# Substitutions in a nanobody against ClpS

A helical phenylalanine, with an aspartate as its next neighbor, marked the site studied here on the ATP-dependent Clp protease adapter protein ClpS from Cyclonatronum. The binder was a nanobody of 113 residues.

Target sequence: MKTIQSPGDPVSKSLFQRFSGPQEYDPENEDSFGPAEEVKDKVEEPPRYVVYLLNDDYSTFDFVVHVLVSIFRKSVEDAIRITNEVHHKGKGVCGMYTRQIAETKIMLVEEASSSAGFPLRAVMEEA

Starting nanobody: DVQLVESGGGLVQPGGSLRLSCAASESISRSRPMAWYRQGPGEQRELVAVIISPSLIFYADSVKGRFTISRDNAKNMVYLLMSNLRPEDTAVYYCNRVSKEPWGQGTQVTVSS

Backbone model:
């Protein structure tokens, strides 16, 4: 993987209106639901999916770091570590999410890659 | 193993400037990210700046607009230009390949009136 100029603009087109919720759901917000949502049996948890970035010969180190920071909310240090894993091991773990969130992350990677002119891909696998 | 040697620290008054240098014992790939960290007395080492490429650079919020990281691959050098220094910038400064052992001895920067 070679270091080359990235476009510099993050995929920040998500609406300013999404500001109404915190970046992560707020644990205090969960307290406001109350016990009325309890049903008599266990609630099945949705399946979790691991999202990976896949190595390729054309995406730059810069672009992969940018994607990890902007889409997957990684720290700069973690983004660099994961980028090295993608480069040396062929793939790198970006996070674990519910199905819909994982699909959204993949779509965002595809959009960022297409806009920047790179073939970087993300895939998901049920945990 | 690549050895990194920091230099250029010293005593400076608030508002002053210093330029830190980091010399590598061997050629470092221009694609390898390089960083400056600092550690104040009794504090944990913290990231100050990272240069991934000439167009992708990150700074800690506390130093944005005052510090500039750069590299010269032909000379195997990484630099940190520090301007408008404040007492809270007092620390030992380290150059590193982003949290990778071993760490150098660092260079002391002391900002004192």
């Amino acid at each position: 993987m070679k270091t080359i100029q990235s476009p510099g603009d993050p995929v920040s087109k998500s609406l300013f209106q999404r500001f109404s919720g915190p970046q992560e759901y707020d644990p205090e917000n969960e307290d406001s639901f109350g016990p009325a949502e309890e049903v008599k049996d266990k609630v099945e948890e949705p399946p979790r999916y691991v999202v990976y970035l896949l190595n390729d010969d054309y995406s730059t180190f810069d672009f992969v770091v940018h994607v990890l920071v902007s889409i997957f909310r990684k720290s700069v240090e973690d983004a660099i570590r994961i980028t090295n894993e993608v480069h040396h091991k062929g793939k790198g773990v970006c996070g674990m999410y519910t199905r819909q969130i994982a699909e959204t992350k993949i779509m965002l990677v595809e959009e960022a890659s297409s806009s920047a002119g790179f073939p970087l891909r993300a895939v998901m696998e049920e945990a | 193993d690549v050895q990194l040697v920091e230099s250029g620290g010293g005593l400076v008054q608030p508002g002053g400037s210093l330029r830190l240098s980091c010399a590598a014992s061997e050629s470092i790939s221009r694609s390898r990210p390089m960083a400056w960290y600092r550690q104040g007395p009794g504090e944990q080492r913290e990231l100050v700046a990272v240069i991934i490429s000439p167009s992708l650079i990150f700074y800690a919020d506390s130093v944005k607009g005052r510090f500039t990281i750069s590299r010269d691959n032909a000379k195997n050098m990484v630099y940190l230009l520090m301007s408008n220094l404040r007492p809270e910038d007092t620390a030992v400064y380290y150059c590193n390949r982003v949290s990778k052992e071993p760490w150098g001895q660092g260079t002391q920067v002391t900002v004192s009136s």

All structures and binding changes described here were computational predictions, not observations. Residues are numbered sequentially along each chain, without an antibody numbering scheme.

In the starting model, the target offered a nonpolar patch (Phe61, Val65, Val76 and Ile80) and two acids (Asp62 and Glu77), all on helices. The nanobody met the patch with Pro33 of CDR1, Val50, Ile52, Leu56 and Phe58 of CDR2, and Val98 of CDR3. Its Ser53 hydrogen-bonded to target Asp62, and its Tyr37 and Ser99 to target Glu77. Each candidate carried substitutions in the template, meaning the best nanobody so far.

## Leu56 to Ile

Our calculations indicated that Leu56 to Ile strongly disfavored complex formation. The leucine had rested against target Asp62 and Val65, whereas the candidate could not be placed reliably. Isoleucine is equally large but branches closer to the backbone, so shape probably mattered here.

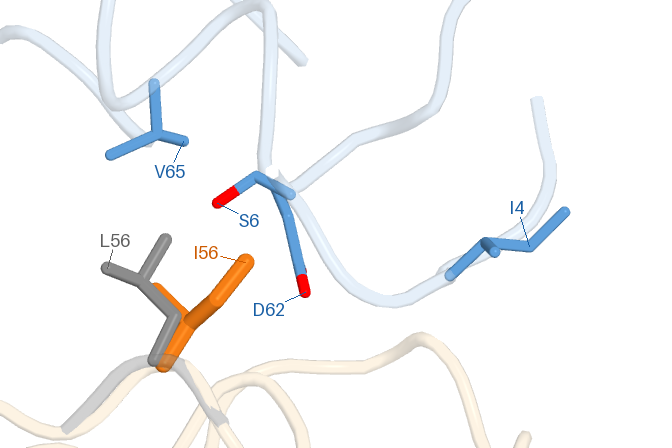
Leu56 to Ile near target Asp62 and Val65, with the old side chain gray, the new one orange and target residues blue. Throughout, dashed lines are the polar contacts of just the one model drawn; only those that persist from model to model count as bonds in the text.

## Ser31 to Asn

The binder with Ser31 to Asn was expected to bind about as avidly as the template. The pose moved, but neither side chain kept a lasting contact with ClpS, so the amide apparently found nothing useful to do. The template was retained.

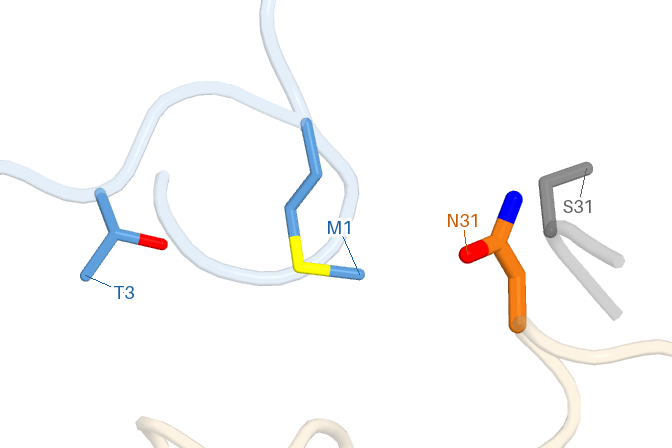
Ser31 to Asn, with target Met1 and Thr3.

## Ser31 to Gln and Val50 to Met

Upon substitution of Ser31 to Gln and Val50 to Met, the modelled complex formed far less readily. Ser31 had lacked a regular partner, while Val50 had sat against target Val76. Methionine could have crowded that contact, but this candidate had no dependable pose and could not by itself separate the two changes.

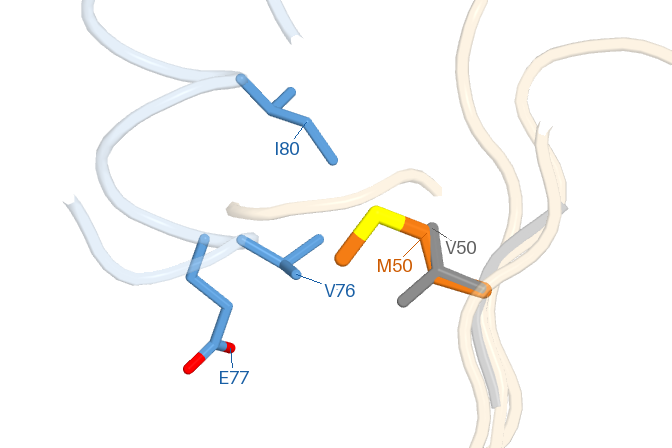
Val50 to Met beside target Val76, Glu77 and Ile80.

## Pro33 to Ile and Ser99 to Asn

With Pro33 to Ile and Ser99 to Asn in place, predicted binding was much weaker than for the template. Pro33 had lain against target Phe61 and Ile80, and Ser99 had hydrogen-bonded to target Glu77. No convincing complex emerged, and either substitution could have been responsible.

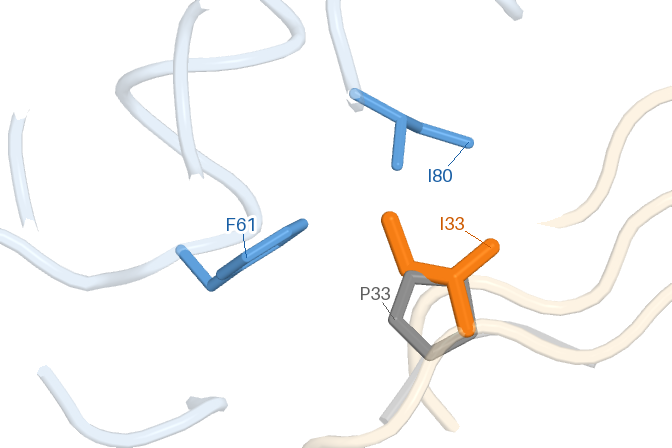
Pro33 to Ile beside target Phe61 and Ile80.

## Ser31 to Leu and Phe58 to Trp

Ser31 to Leu with Phe58 to Trp left the nanobody a far weaker predicted binder. Phe58 had covered target Val65 and Val76, while Ser31 had held no persistent contact. The candidate's placement was uncertain. The larger indole may have fitted poorly over the valines, although it was never tried alone.

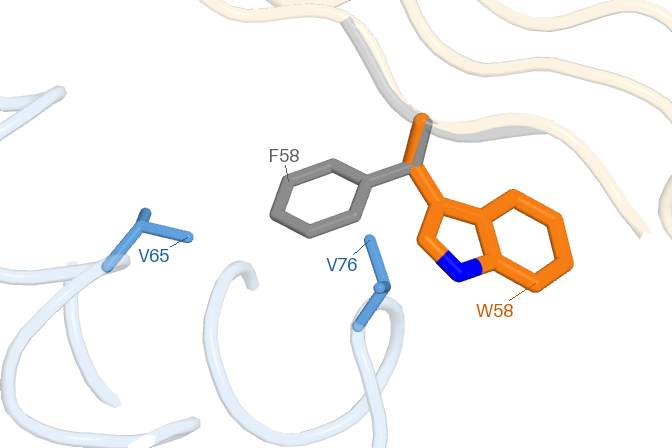
Phe58 to Trp beside target Val65 and Val76.

## Pro33 to Leu and Ser53 to Arg

Introducing Pro33 to Leu and Ser53 to Arg sharply lowered the computed affinity. The pair replaced both the ring against target Phe61 and Ile80 and the hydroxyl bonded to target Asp62, and gave no trustworthy pose. Arginine can pair with aspartate, but only where its long side chain has room. The loss could not be assigned to either change.

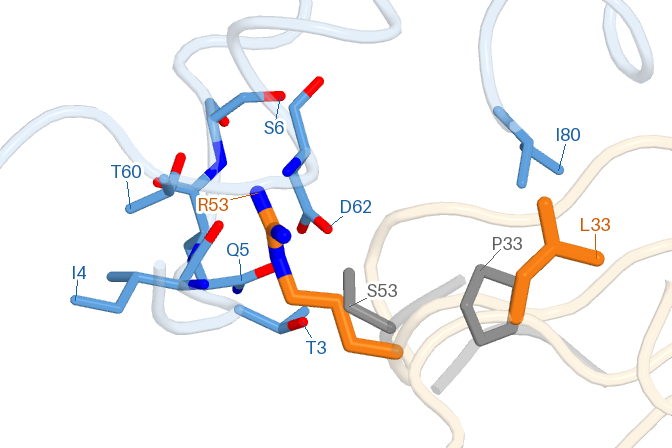
Pro33 to Leu and Ser53 to Arg, with target residues including Thr60, Asp62 and Ile80.

## Ser31 to Gln

Ser31 to Gln alone was calculated to be roughly neutral toward complex formation, and the template stayed. As with asparagine, the pose changed without position 31 gaining a stable partner. This suggested that Val50 to Met had caused the earlier loss when the two were combined.

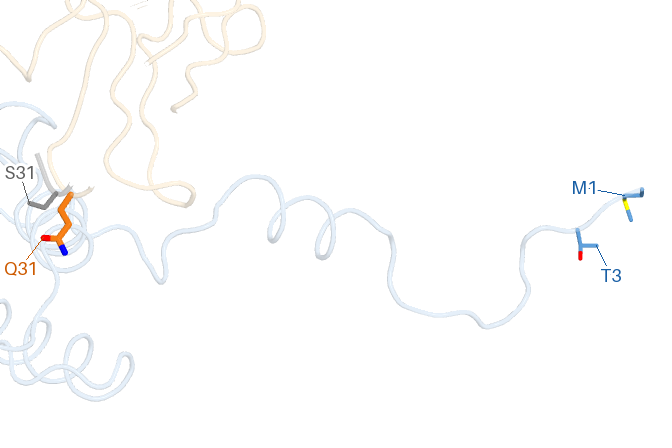
Ser31 to Gln, with target Met1 and Thr3.

## Ile52 to Pro

The binder with Ile52 to Pro was predicted to bind far less avidly than the template. Ile52 had been central, touching target Phe61, Asp62, Val65 and Ile80, and the candidate had no well-defined position on ClpS. Proline removes a backbone NH and restricts the chain, so it may have distorted CDR2.

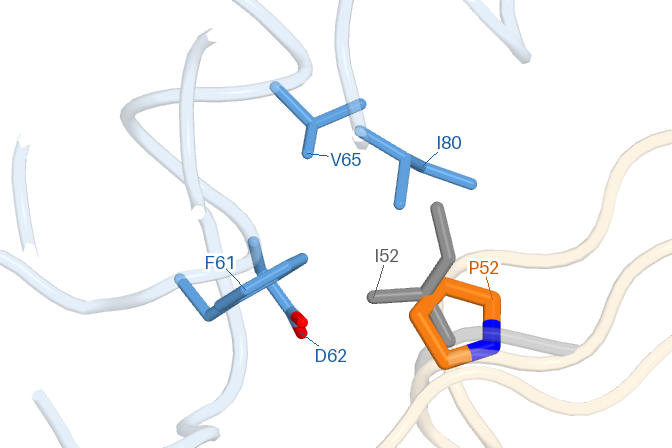
Ile52 to Pro among target Phe61, Asp62, Val65 and Ile80.

## Ser53 to Tyr

Upon substitution of Ser53 to Tyr, the complex formed much less readily in the calculations, and its geometry was uncertain. Tyrosine kept a hydroxyl but carried it at the far end of a bulky ring. It probably could not reproduce the serine's close hydrogen bond to target Asp62.

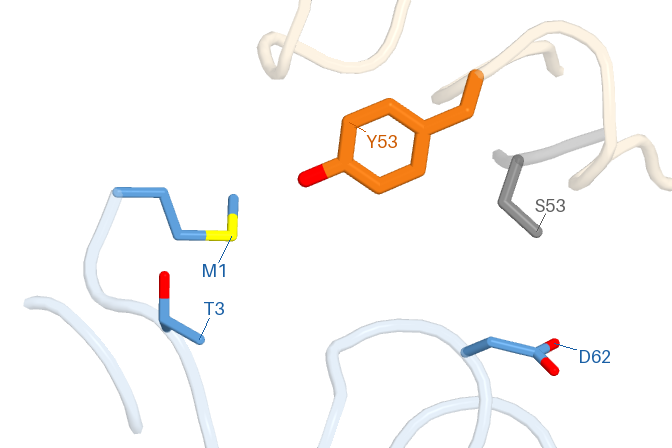
Ser53 to Tyr, with target Met1, Thr3 and Asp62.

## Pro33 to Tyr

With Pro33 to Tyr in place, modelled binding was far weaker, and no reliable arrangement was found. An aromatic ring might seem a natural partner for target Phe61. However, the compact proline had already fitted against that residue and target Ile80, and its stiffening of CDR1 may also have mattered.

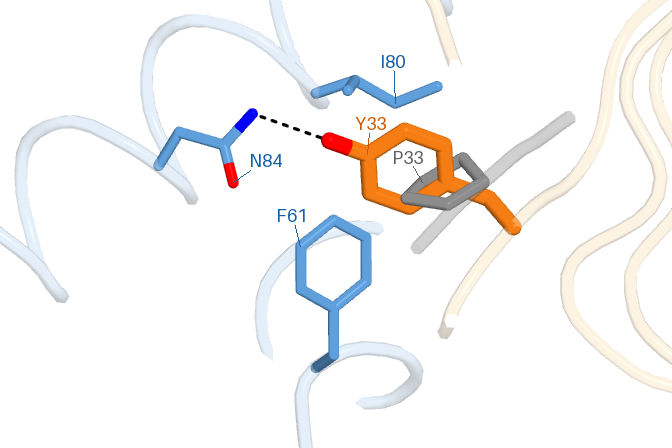
Pro33 to Tyr near target Phe61, Ile80 and Asn84.

## Val50 to Trp and Ser55 to Thr

Val50 to Trp with Ser55 to Thr made the nanobody a much poorer predicted binder, without a credible pose. Val50 had contacted target Val76, whereas Ser55 had only grazed target Asp62. Crowding at position 50 would agree with the methionine result, but a contribution from the threonine could not be excluded.

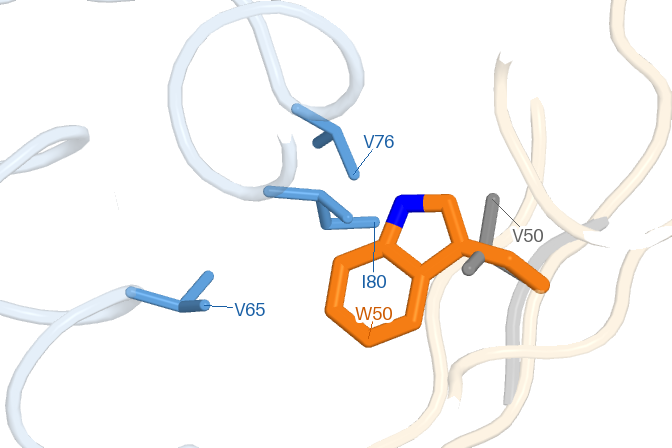
Val50 to Trp near target Val65, Val76 and Ile80.

## Ser55 to Arg

Introducing Ser55 to Arg raised the predicted affinity, and this candidate became the template. Like the serine, the arginine only brushed target Asp62. The pose adjusted, however, and nanobody Ser53 now packed against that aspartate as well as hydrogen-bonding to it. A positive charge near the acid plausibly helped, as may the closer seating of the loop.

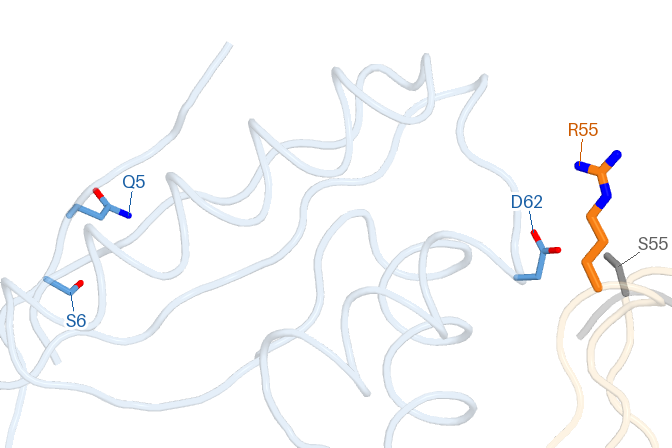
Ser55 to Arg near target Gln5, Ser6 and Asp62.

## Ser29 to Asn and Arg30 to Ser

Our calculations indicated that Ser29 to Asn with Arg30 to Ser favored complex formation, and both were carried forward alongside Arg55. Neither CDR1 position held a steady contact before or after, so their contacts did not explain the gain. In this new template, nanobody Arg55 formed a salt bridge with target Asp62.

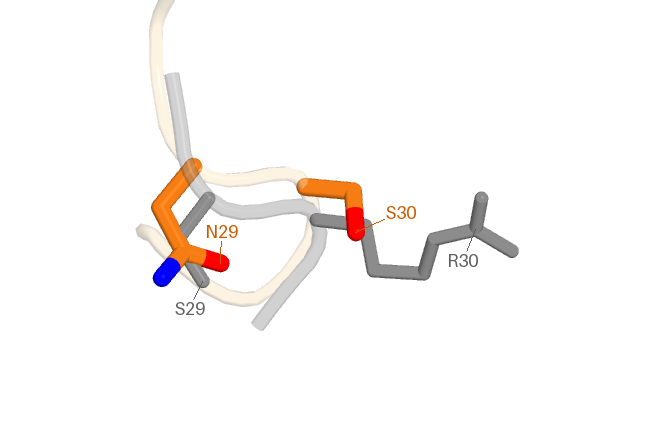
Ser29 to Asn and Arg30 to Ser, with no target residue near enough to be drawn.

## Ser53 to Thr and Arg55 to Lys

The binder with Ser53 to Thr and Arg55 to Lys was expected to bind far less avidly than the template. Both original residues had engaged target Asp62, one through a hydrogen bond and the other through a salt bridge. The replacements preserved the hydroxyl and the charge, yet the candidate could not be positioned with any certainty. Similar chemistry had apparently not supplied the same geometry at one or both positions.

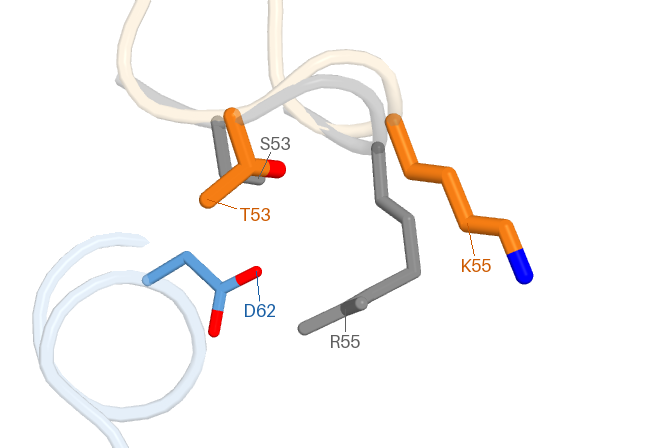
Ser53 to Thr and Arg55 to Lys beside target Asp62.

## Ile52 to Val

Upon substitution of Ile52 to Val, the modelled complex formed more readily, and Val52 joined the template. The valine kept contact with target Phe61, Asp62 and Val65 but no longer reached target Ile80, and the pose shifted. Removing one carbon may have let the surfaces settle together better. Unlike proline, valine preserved the backbone NH and the branched shape.

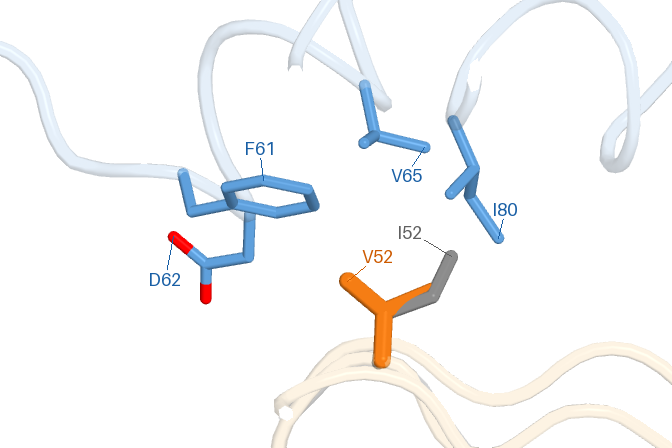
Ile52 to Val among target Phe61, Asp62, Val65 and Ile80.

## Ser53 to Thr

With Ser53 to Thr alone in place, computed binding was much weaker than for the template. The threonine still hydrogen-bonded to target Asp62 and packed against it, but the pose moved and nanobody Leu56 lost a contact with target His66. Even one extra methyl group seemed too much here, consistent with the losses seen with tyrosine and arginine. Threonine could therefore have accounted for the earlier loss alongside Lys55, leaving the lysine's own effect unknown.

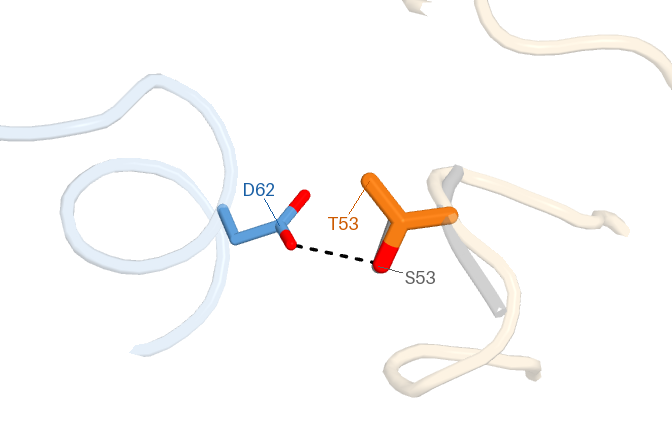
Ser53 to Thr beside target Asp62.

## Ser99 to Lys

Ser99 to Lys left the nanobody about as good a predicted binder, and it was not adopted. The serine's hydrogen bond to target Glu77 gave way to simple packing against that residue. No salt bridge appeared despite the opposite charges, and the new contact may merely have offset the lost one.

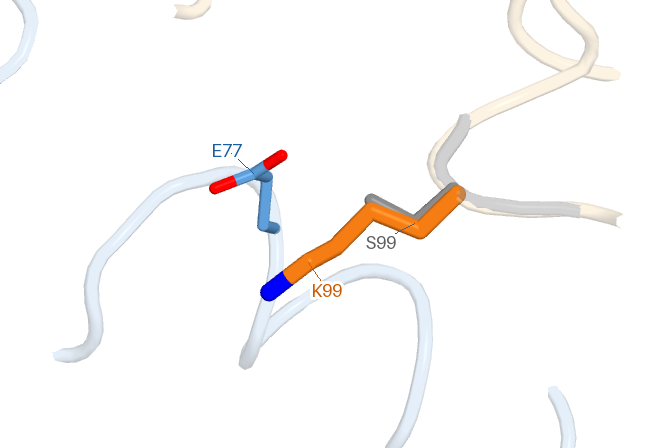
Ser99 to Lys beside target Glu77.

## Pro33 to Leu

Introducing Pro33 to Leu alone greatly lowered the predicted affinity. The proline had lain against target Phe61 and Ile80, whereas the leucine candidate found no secure pose. Every candidate with isoleucine, leucine or tyrosine here had fared badly, suggesting that proline's compactness or backbone restraint mattered more than extra nonpolar surface.

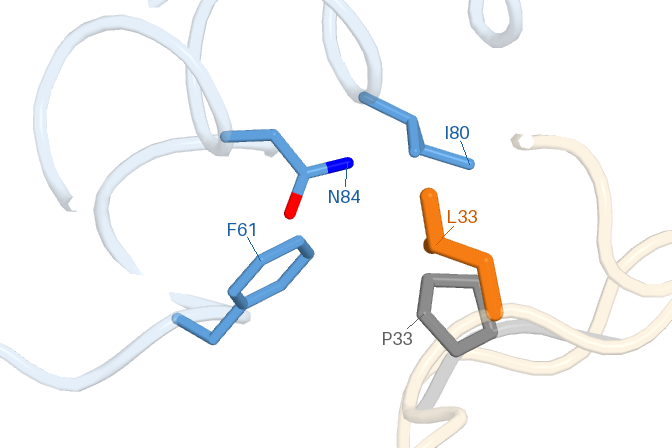
Pro33 to Leu near target Phe61, Ile80 and Asn84.

## The resulting design

The best design carried Ser29 to Asn, Arg30 to Ser, Ile52 to Val and Ser55 to Arg. It was predicted to bind far better than the starting nanobody, with a confidently modelled interface.

Final nanobody: DVQLVESGGGLVQPGGSLRLSCAASESINSSRPMAWYRQGPGEQRELVAVIVSPRLIFYADSVKGRFTISRDNAKNMVYLLMSNLRPEDTAVYYCNRVSKEPWGQGTQVTVSS

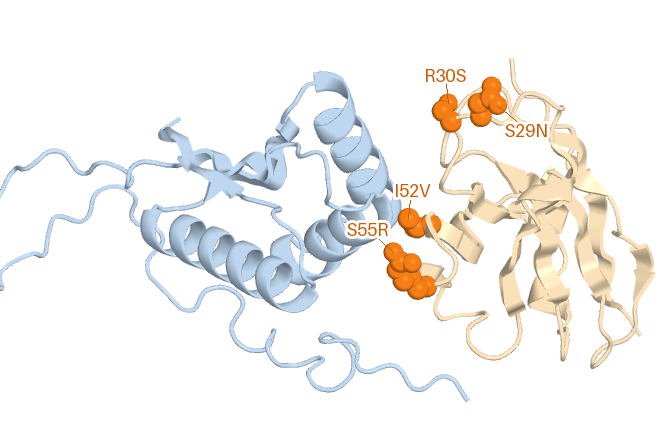
The final complex, with the target pale blue, the binder pale orange and the side chains that differ from the start as orange spheres.

## What ClpS asked of a binder

On the nonpolar patch, the predictions favored close fit over bulk. Binder Pro33 lay against target Phe61 and Ile80, Val52 against target Phe61, Asp62 and Val65, and Val50 against target Val76. Binder Leu56 reached target Asp62, Val65 and His66, while Phe58 finally covered target Val69 and Val76.

At target Asp62, the predictions favored a small serine at binder position 53 and an arginine at 55. Target Glu77 took hydrogen bonds from binder Tyr37 and Ser99, with packing from Leu47 and Val98, and a lysine at 99 brought no gain. Away from the steady contacts, Asn29 and Ser30 were favored as a pair, and position 31 tolerated either amide.

The calculations argued against replacing Pro33, enlarging Ser53, or placing proline at 52 or isoleucine at 56. Larger residues at 50 and 58 also looked unfavorable, although they were tried only in combination with other substitutions.